The surface this nanobody covers is the end of a helix, the loop that follows it and the start of a strand, where lysines and acidic residues sit among hydrophobic side chains. It belongs to the B12-binding domain of the methanol–corrinoid protein from Methanosarcina barkeri.

Target sequence: KGTVVCHVAEGDVHDIGKNIVTALLRANGYNVVDLGRDVPAEEVLAAVQKEKPIMLTGTALMTTTMYAFKEVNDMLLENGIKIPFACGGGAVNQDFVSQFALGVYGEEAADAPKIADAIIAGTTDV

Starting nanobody: EVQLLESGGGEVQPGGSLRLSCAASGFTFSNYDMSWYRQAPGKQREWVSYILRDGSTYYAESVKGRFTISRDNAKNTLYLQMSSLRAEDTAVYYCAKLNGWIYIGEPPDDNVVWGQGTLVTVKP

The two are predicted to dock like this:
Amino acid sequence: KGTVVCHVAEGDVHDIGKNIVTALLRANGYNVVDLGRDVPAEEVLAAVQKEKPIMLTGTALMTTTMYAFKEVNDMLLENGIKIPFACGGGAVNQDFVSQFALGVYGEEAADAPKIADAIIAGTTDV
Amino acid sequence: EVQLLESGGGEVQPGGSLRLSCAASGFTFSNYDMSWYRQAPGKQREWVSYILRDGSTYYAESVKGRFTISRDNAKNTLYLQMSSLRAEDTAVYYCAKLNGWIYIGEPPDDNVVWGQGTLVTVKP
Repeated sequence: KGTVVCHVAEGDVHDIGKNIVTALLRANGYNVVDLGRDVPAEEVLAAVQKEKPIMLTGTALMTTTMYAFKEVNDMLLENGIKIPFACGGGAVNQDFVSQFALGVYGEEAADAPKIADAIIAGTTDV
Repeated sequence: EVQLLESGGGEVQPGGSLRLSCAASGFTFSNYDMSWYRQAPGKQREWVSYILRDGSTYYAESVKGRFTISRDNAKNTLYLQMSSLRAEDTAVYYCAKLNGWIYIGEPPDDNVVWGQGTLVTVKP
């Protein structure tokens, strides 16, 4: 069905939400590459380049760590990559995610497979 | 129908400058992210730069600091100002309208509309 790379923001060690996301994506037929927690943007980029996913997910439970997602967004774009970056977790809201071009807001873990399904059904922006 | 007409290519000496233009029609220009790509002889087409609808710009490392992408939404025109040109910049440069996601590798046919290209040659 496609590959999804999943991670928790750099500086953030809260991975329960990410683990629920990975379980739901696998249950819906996606191949999941789970990078774990406290993942620097450079490591996210390397994984995206290696695995060529249809979607990247990011989870953050602290307002201080969720700003790492902006670095990930910019690093992907600076490498010519425009893939959906589904961002969620307790600290994350729609207003924050709308600040960067690749961001797609996931209010709950079940949104991840819904977003992925929409991506494989469509050919334009989410 | 969407049309993208590139111009401004030509022959230039190393260290020189050129300004490429792309006249766009057939769509609401300000609503779309735009890009430049290039293809050197015998190579795959490679990404050069993005300019997003909000004005944000991004550059490939090989051109960062030397090339500047810009857009004039009133004139429906995309630009690429190239300076400090090198022999490795020799390529056909393509204007691109971005309709969707750009995965690693060549974008799906529906996600990008390409112009015809303009040749830039940097001679020793």

Nothing here is measured in a lab: structures and binding effects alike are computed. Numbering is sequential along each chain, not by an antibody scheme.

At the start, the binder's Asp33 in CDR1 forms a salt bridge with target Lys82, while its Trp47, Tyr50 and Tyr58 cover target residues Leu77 to Gly80. Its CDR3 loop lies along target Lys82, Ile83 and Pro84. Each trial mutates the baseline, meaning the best design so far.

## Trial 1: I104L, G105W, P108G

Is the variant with I104L, G105W and P108G in CDR3 predicted to bind more strongly?

Result: Yes, it appears to, and it becomes the baseline. Binder Ile104 rests against target Val48, Gln49, Lys52 and Ile81, whereas leucine only grazes Gly80. In exchange, Trp105 replaces a glycine that has no steady contact, lying against target Lys52, Pro53 and Ile83 and hydrogen bonding to the Lys52 backbone. Binder position 108 stays clear. The large ring plausibly helps, but the three mutations cannot be separated.

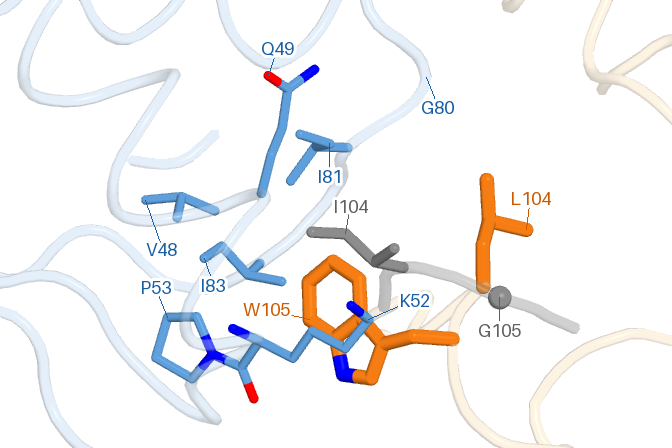
I104L and G105W near target Lys52, Gly80 and Ile83, with old side chains gray, new ones orange and target residues blue. Throughout, dashed lines are the polar contacts of just the one model drawn; only those that persist from model to model count as bonds in the text.

## Trial 2: G100E

Does the G100E variant hold the target more tightly in the model?

Result: Seemingly yes, slightly, and it is kept. In CDR3, Gly100 only brushes target Lys82, while Glu100 hydrogen bonds to it through its own backbone. An acid may suit a nearby lysine, but no salt bridge appears.

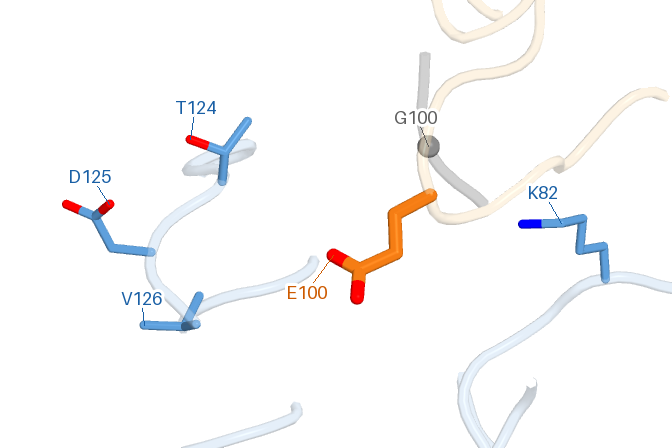
G100E beside target Lys82, Thr124, Asp125 and Val126.

## Trial 3: T57A

Does T57A retain, exceed or fall short of the baseline's predicted binding?

Result: It falls far short and is dropped. Thr57 in CDR2 has no lasting contact with the target, yet with alanine there the binder cannot be placed reliably. The contacts do not explain this.

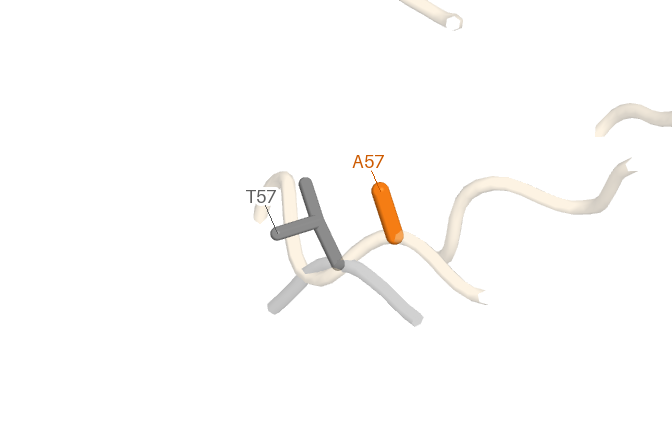
T57A, with no target residue close enough to draw.

## Trial 4: W101Y

Suppose we swap in W101Y. Is that an upgrade for binding?

Result: No, a predicted downgrade, so tryptophan stays. Trp101 in CDR3 spans target Ile83, Pro84, Leu102 and Val104. Tyrosine loses Val104, although it picks up target Lys82 and Thr124 and a hydrogen bond to the Leu102 backbone. The broader double ring probably covers this hydrophobic patch better.

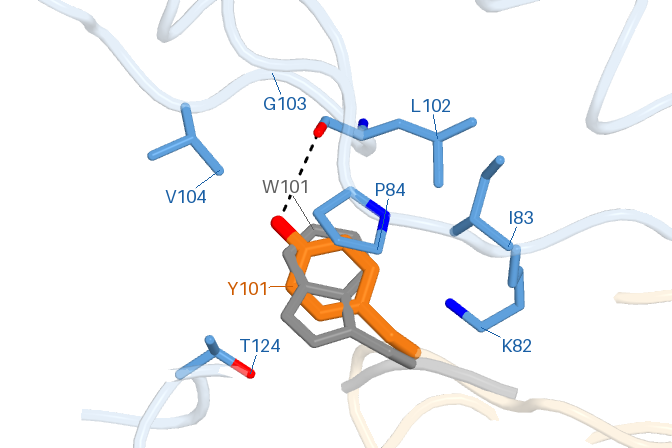
W101Y among target Ile83, Pro84, Leu102 and Val104.

## Trial 5: E100Q, Y103I, W105S

Is the variant with E100Q, Y103I and W105S predicted to bind more strongly?

Result: No, it appears comparable, and the baseline stands. Binder Ser105 gives up the tryptophan's contacts. Ile103 loses the tyrosine's hydrogen bond to the target's Ile54 backbone, but nestles against Ile54, Pro84 and Ile119. Binder Gln100 and Asn99 add hydrogen bonds to target Ala101 and Thr124, respectively. Gains and losses may cancel.

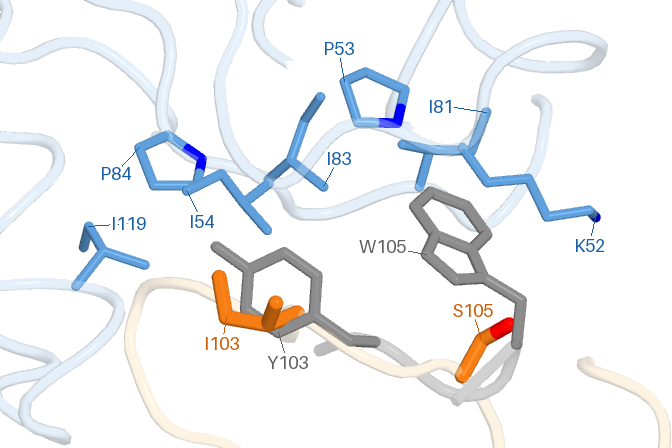
Y103I and W105S near target Lys52, Ile54, Pro84 and Ile119.

## Trial 6: W101Y, I102V, W105D

Does the variant with W101Y, I102V and W105D hold on more tightly?

Result: Seemingly not; its predicted grip loosens sharply, and it is discarded. Binder Val102 keeps the backbone pairing with target Lys82, and Asp105 trades ring packing for a salt bridge to target Lys52. But the binder shifts: its Tyr101 leaves target Pro84, Leu102 and Val104, and its Trp47 leaves target Glu78 to Gly80. The new charge pair apparently cannot repay the lost packing.

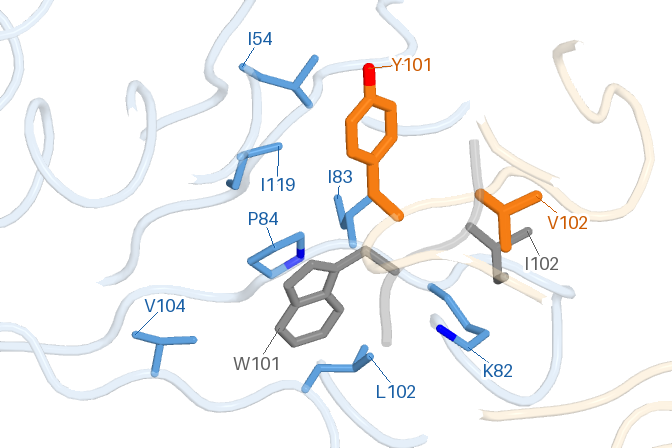
W101Y and I102V near target Ile54, Lys82, Ile83 and Pro84.

## Trial 7: E100G, E106D, N111S

With E100G, E106D and N111S, does predicted binding match, exceed or fall short of the baseline's?

Result: It exceeds it, and all three CDR3 mutations carry forward. The restored Gly100 keeps the backbone hydrogen bond to target Lys82, so that bond does not need glutamate. Binder positions 106 and 111 make no steady contact before or after, leaving the gain unexplained.

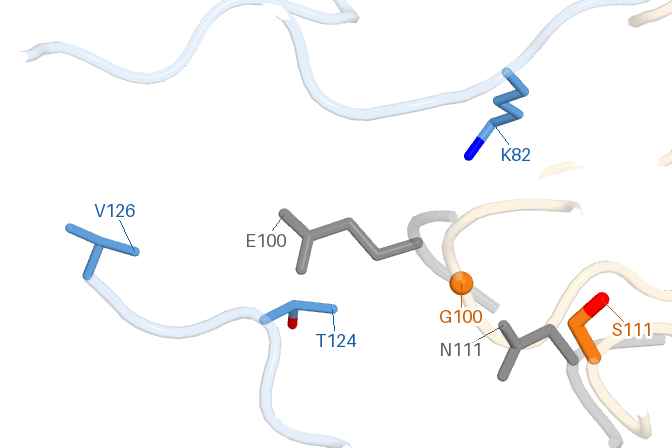
E100G and N111S with target Lys82, Thr124 and Val126.

## Trial 8: D33E, L52M, G100Q

Would swapping in D33E, L52M and G100Q be an upgrade?

Result: No, the prediction is more of a wash, and none is kept. The longer Glu33 preserves the salt bridge to target Lys82, Met52 in CDR2 reaches target Leu77, and Gln100 loses the backbone bond to Lys82. The binder shifts, its Tyr32 gaining target Asp125 and Val126 while its Trp47 loses its hold, perhaps an even trade.

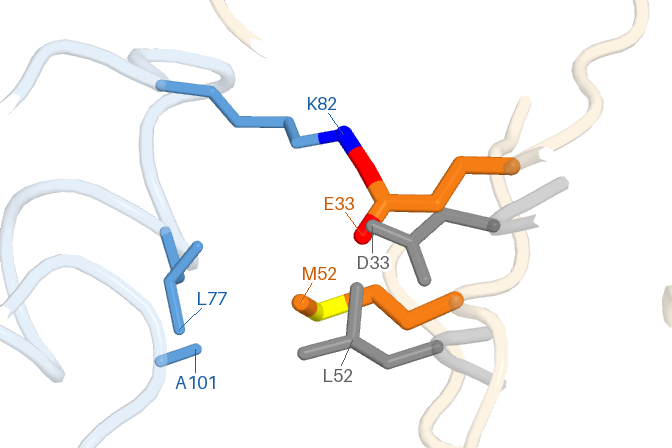
D33E and L52M near target Leu77, Lys82 and Ala101.

## Trial 9: L98G, W105K, S111N

Is the variant with L98G, W105K and S111N predicted to bind more strongly?

Result: No, it appears much weaker and is rejected. In the baseline, binder Leu98 leans on target Lys82 and binder Trp105 on target Lys52. Glycine removes the first side chain, and lysine could bring like charges together at the second. Either might hurt, but the variant's placement is too uncertain to tell.

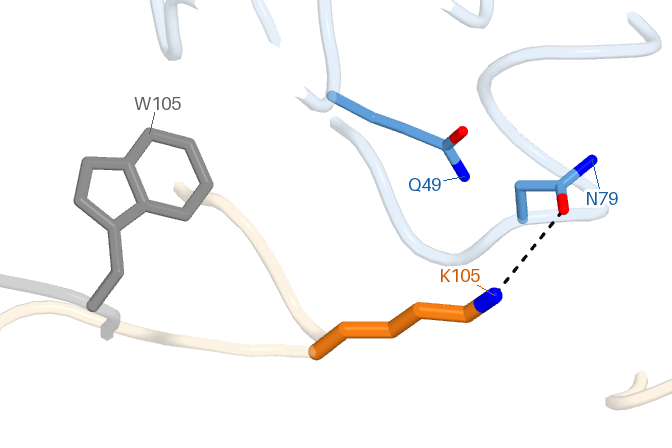
W105K near target Gln49 and Asn79, with the old binder laid onto the new pose.

## Trial 10: W101Y

Does W101Y tighten the hold of the current baseline?

Result: Seemingly not; the modelled grip loosens again, and Trp101 stays. Tyrosine keeps target Lys82, Ile83 and Pro84 and adds Thr124, but loses Leu102 and Val104. Val104 also drops out in trial 4, suggesting that reach across this patch matters.

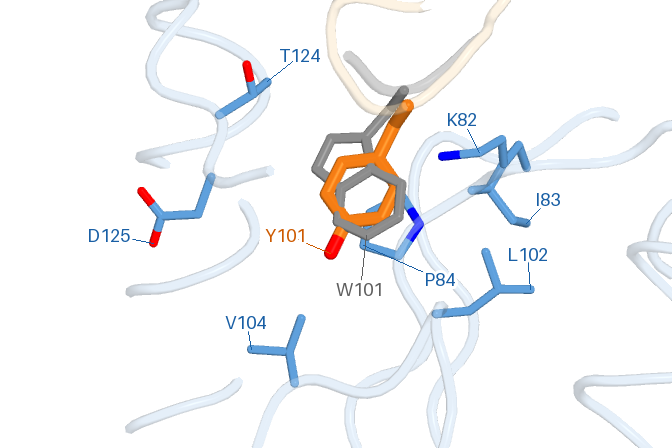
W101Y with target Pro84, Leu102, Val104 and Thr124.

## Trial 11: W101V

Does W101V retain, exceed or fall short of the baseline's computed binding?

Result: It falls far short and is set aside. Of the patch under the tryptophan, valine touches only target Ile83. The binder moves, losing the bond from its Gly100 to target Lys82 and the salt bridge from its Lys64 to target Glu78. Hydrophobic character without size seems insufficient here.

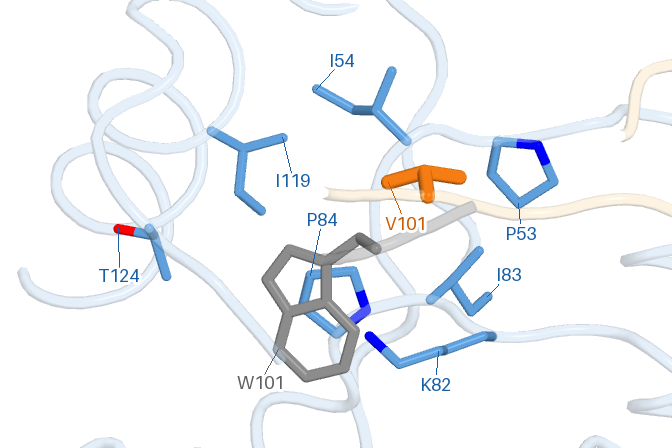
W101V near target Lys82, Ile83 and Pro84.

## Trial 12: T57A

Suppose T57A goes into the current baseline. Is that an upgrade?

Result: Yes, a predicted upgrade, and it is kept. Neither residue at position 57 touches the target steadily, but other contacts rearrange. Binder Tyr50 moves its hydrogen bond from the backbone of target Gly80 to that of Leu77. Binder Leu52 and Tyr103 gain target Lys82 and Val48, respectively, while binder Trp47 loses some packing. The effect looks indirect and, given trial 3, dependent on the rest of the sequence.

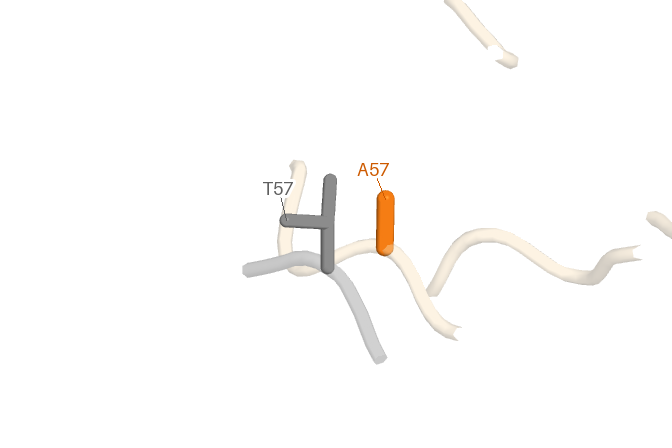
T57A, with no target residue within drawing distance.

## Trial 13: L104I, W105G, D106E

Is the variant with L104I, W105G and D106E predicted to bind more strongly?

Result: No, it appears far weaker, and the baseline stands. By now binder Leu104 pairs backbones with target Gly80, Trp105 rests on target Ile81, and Asp106 forms a salt bridge with target Lys52. Restoring the three starting residues leaves no trustworthy docking. This stretch probably helps seat CDR3, though no single mutation can be blamed.

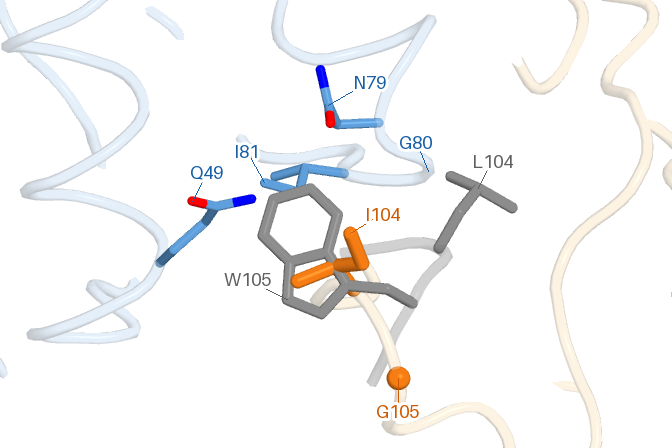
L104I and W105G near target Asn79, Gly80 and Ile81, with the old binder laid onto the new pose.

## Trial 14: G100P, W101Y, W105D

Does the variant with G100P, W101Y and W105D hold on more tightly?

Result: Seemingly not; its predicted grip loosens, and it is dropped. Binder Pro100 keeps the backbone bond to target Lys82. However, Tyr101 loses target Leu102, and Asp105 gives up target Ile81 and only skims Lys52. Shrinking both tryptophans likely costs useful packing.

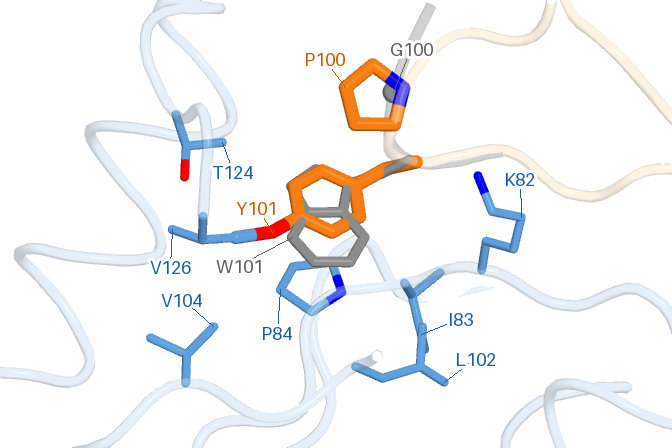
W101Y and G100P near target Lys82, Pro84 and Leu102.

## Trial 15: Y103L

Does Y103L retain, exceed or fall short of the baseline's predicted binding?

Result: It falls far short, so tyrosine stays. Binder Tyr103 sits among target Val48, Lys52, Ile81 and Ile83 and hydrogen bonds to the Pro53 backbone. With leucine, no convincing complex emerges. Losing the ring and hydroxyl may be why, but isoleucine is tolerated alongside other mutations in trial 5, so shape or context probably matters too.

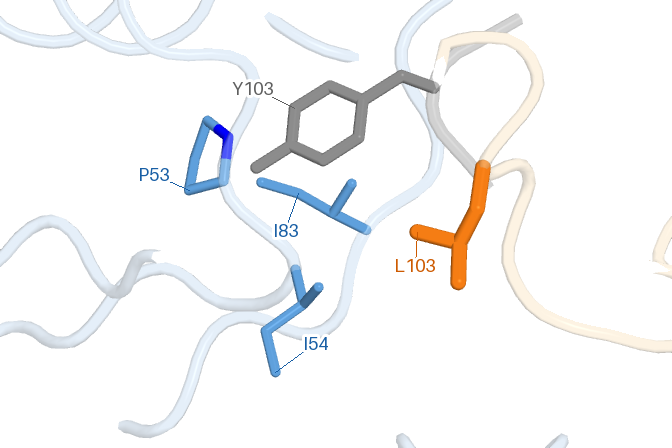
Y103L near target Pro53, Ile54 and Ile83, with the old binder laid onto the new pose.

## Trial 16: Y50Q, L52M, L104N

Would swapping in Y50Q, L52M and L104N be an upgrade?

Result: No, a large predicted downgrade, and it is rejected. Binder Tyr50, Leu52 and Leu104 together cover target Leu77, Gly80 and Lys82, and the variant finds no dependable position. Since L52M is tolerated within trial 8, the two polar replacements are likelier culprits, though neither is tested alone.

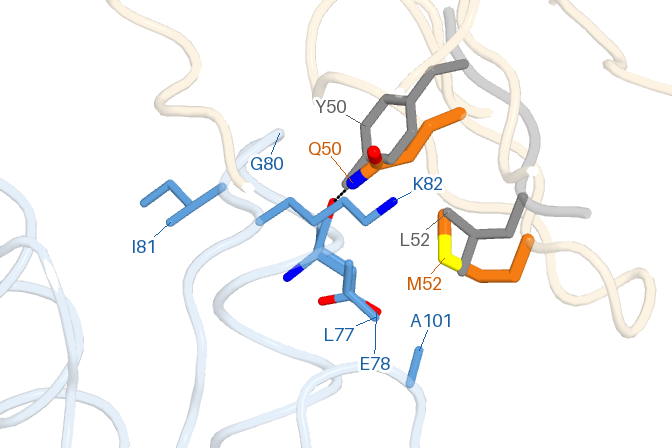
Y50Q and L52M near target Leu77, Gly80 and Lys82.

## What this target wants

The best design comes from trial 12 and is predicted to bind far better than the start, with a confidently modelled interface. It carries T57A, I104L, G105W, E106D, P108G and N111S.

Final sequence: EVQLLESGGGEVQPGGSLRLSCAASGFTFSNYDMSWYRQAPGKQREWVSYILRDGSAYYAESVKGRFTISRDNAKNTLYLQMSSLRAEDTAVYYCAKLNGWIYLWDPGDDSVVWGQGTLVTVKP

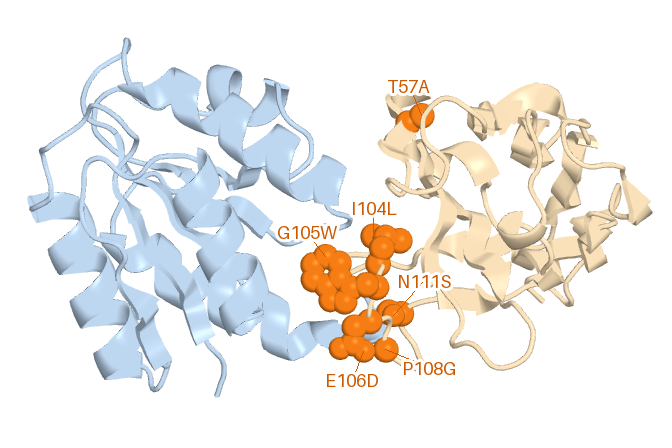
The final complex, with the target pale blue, the binder pale orange and side chains that differ from the start as orange spheres.

The predictions favor a binder that surrounds target Lys82, with an acid at binder position 33, backbone hydrogen bonds from 100 and 102, and packing from Tyr50, Leu52 and Leu104. Nearby, binder Tyr58 and Lys64 engage the end of the target helix.

The clearest preferences are in CDR3: a broad tryptophan at 101 for the patch around target Ile83, Pro84 and Leu102, and tyrosine over leucine at 103. Binder Leu104, Trp105 and Asp106 are favored as a group, supplying packing and a charge partner for target Lys52. Binder Ala57 helps in one background and harms in another, so it needs checking in any new design.

The predictions argue against shrinking Trp101, and generally against trading several large packing side chains for small or polar ones, even when a new hydrogen bond or salt bridge comes with the trade.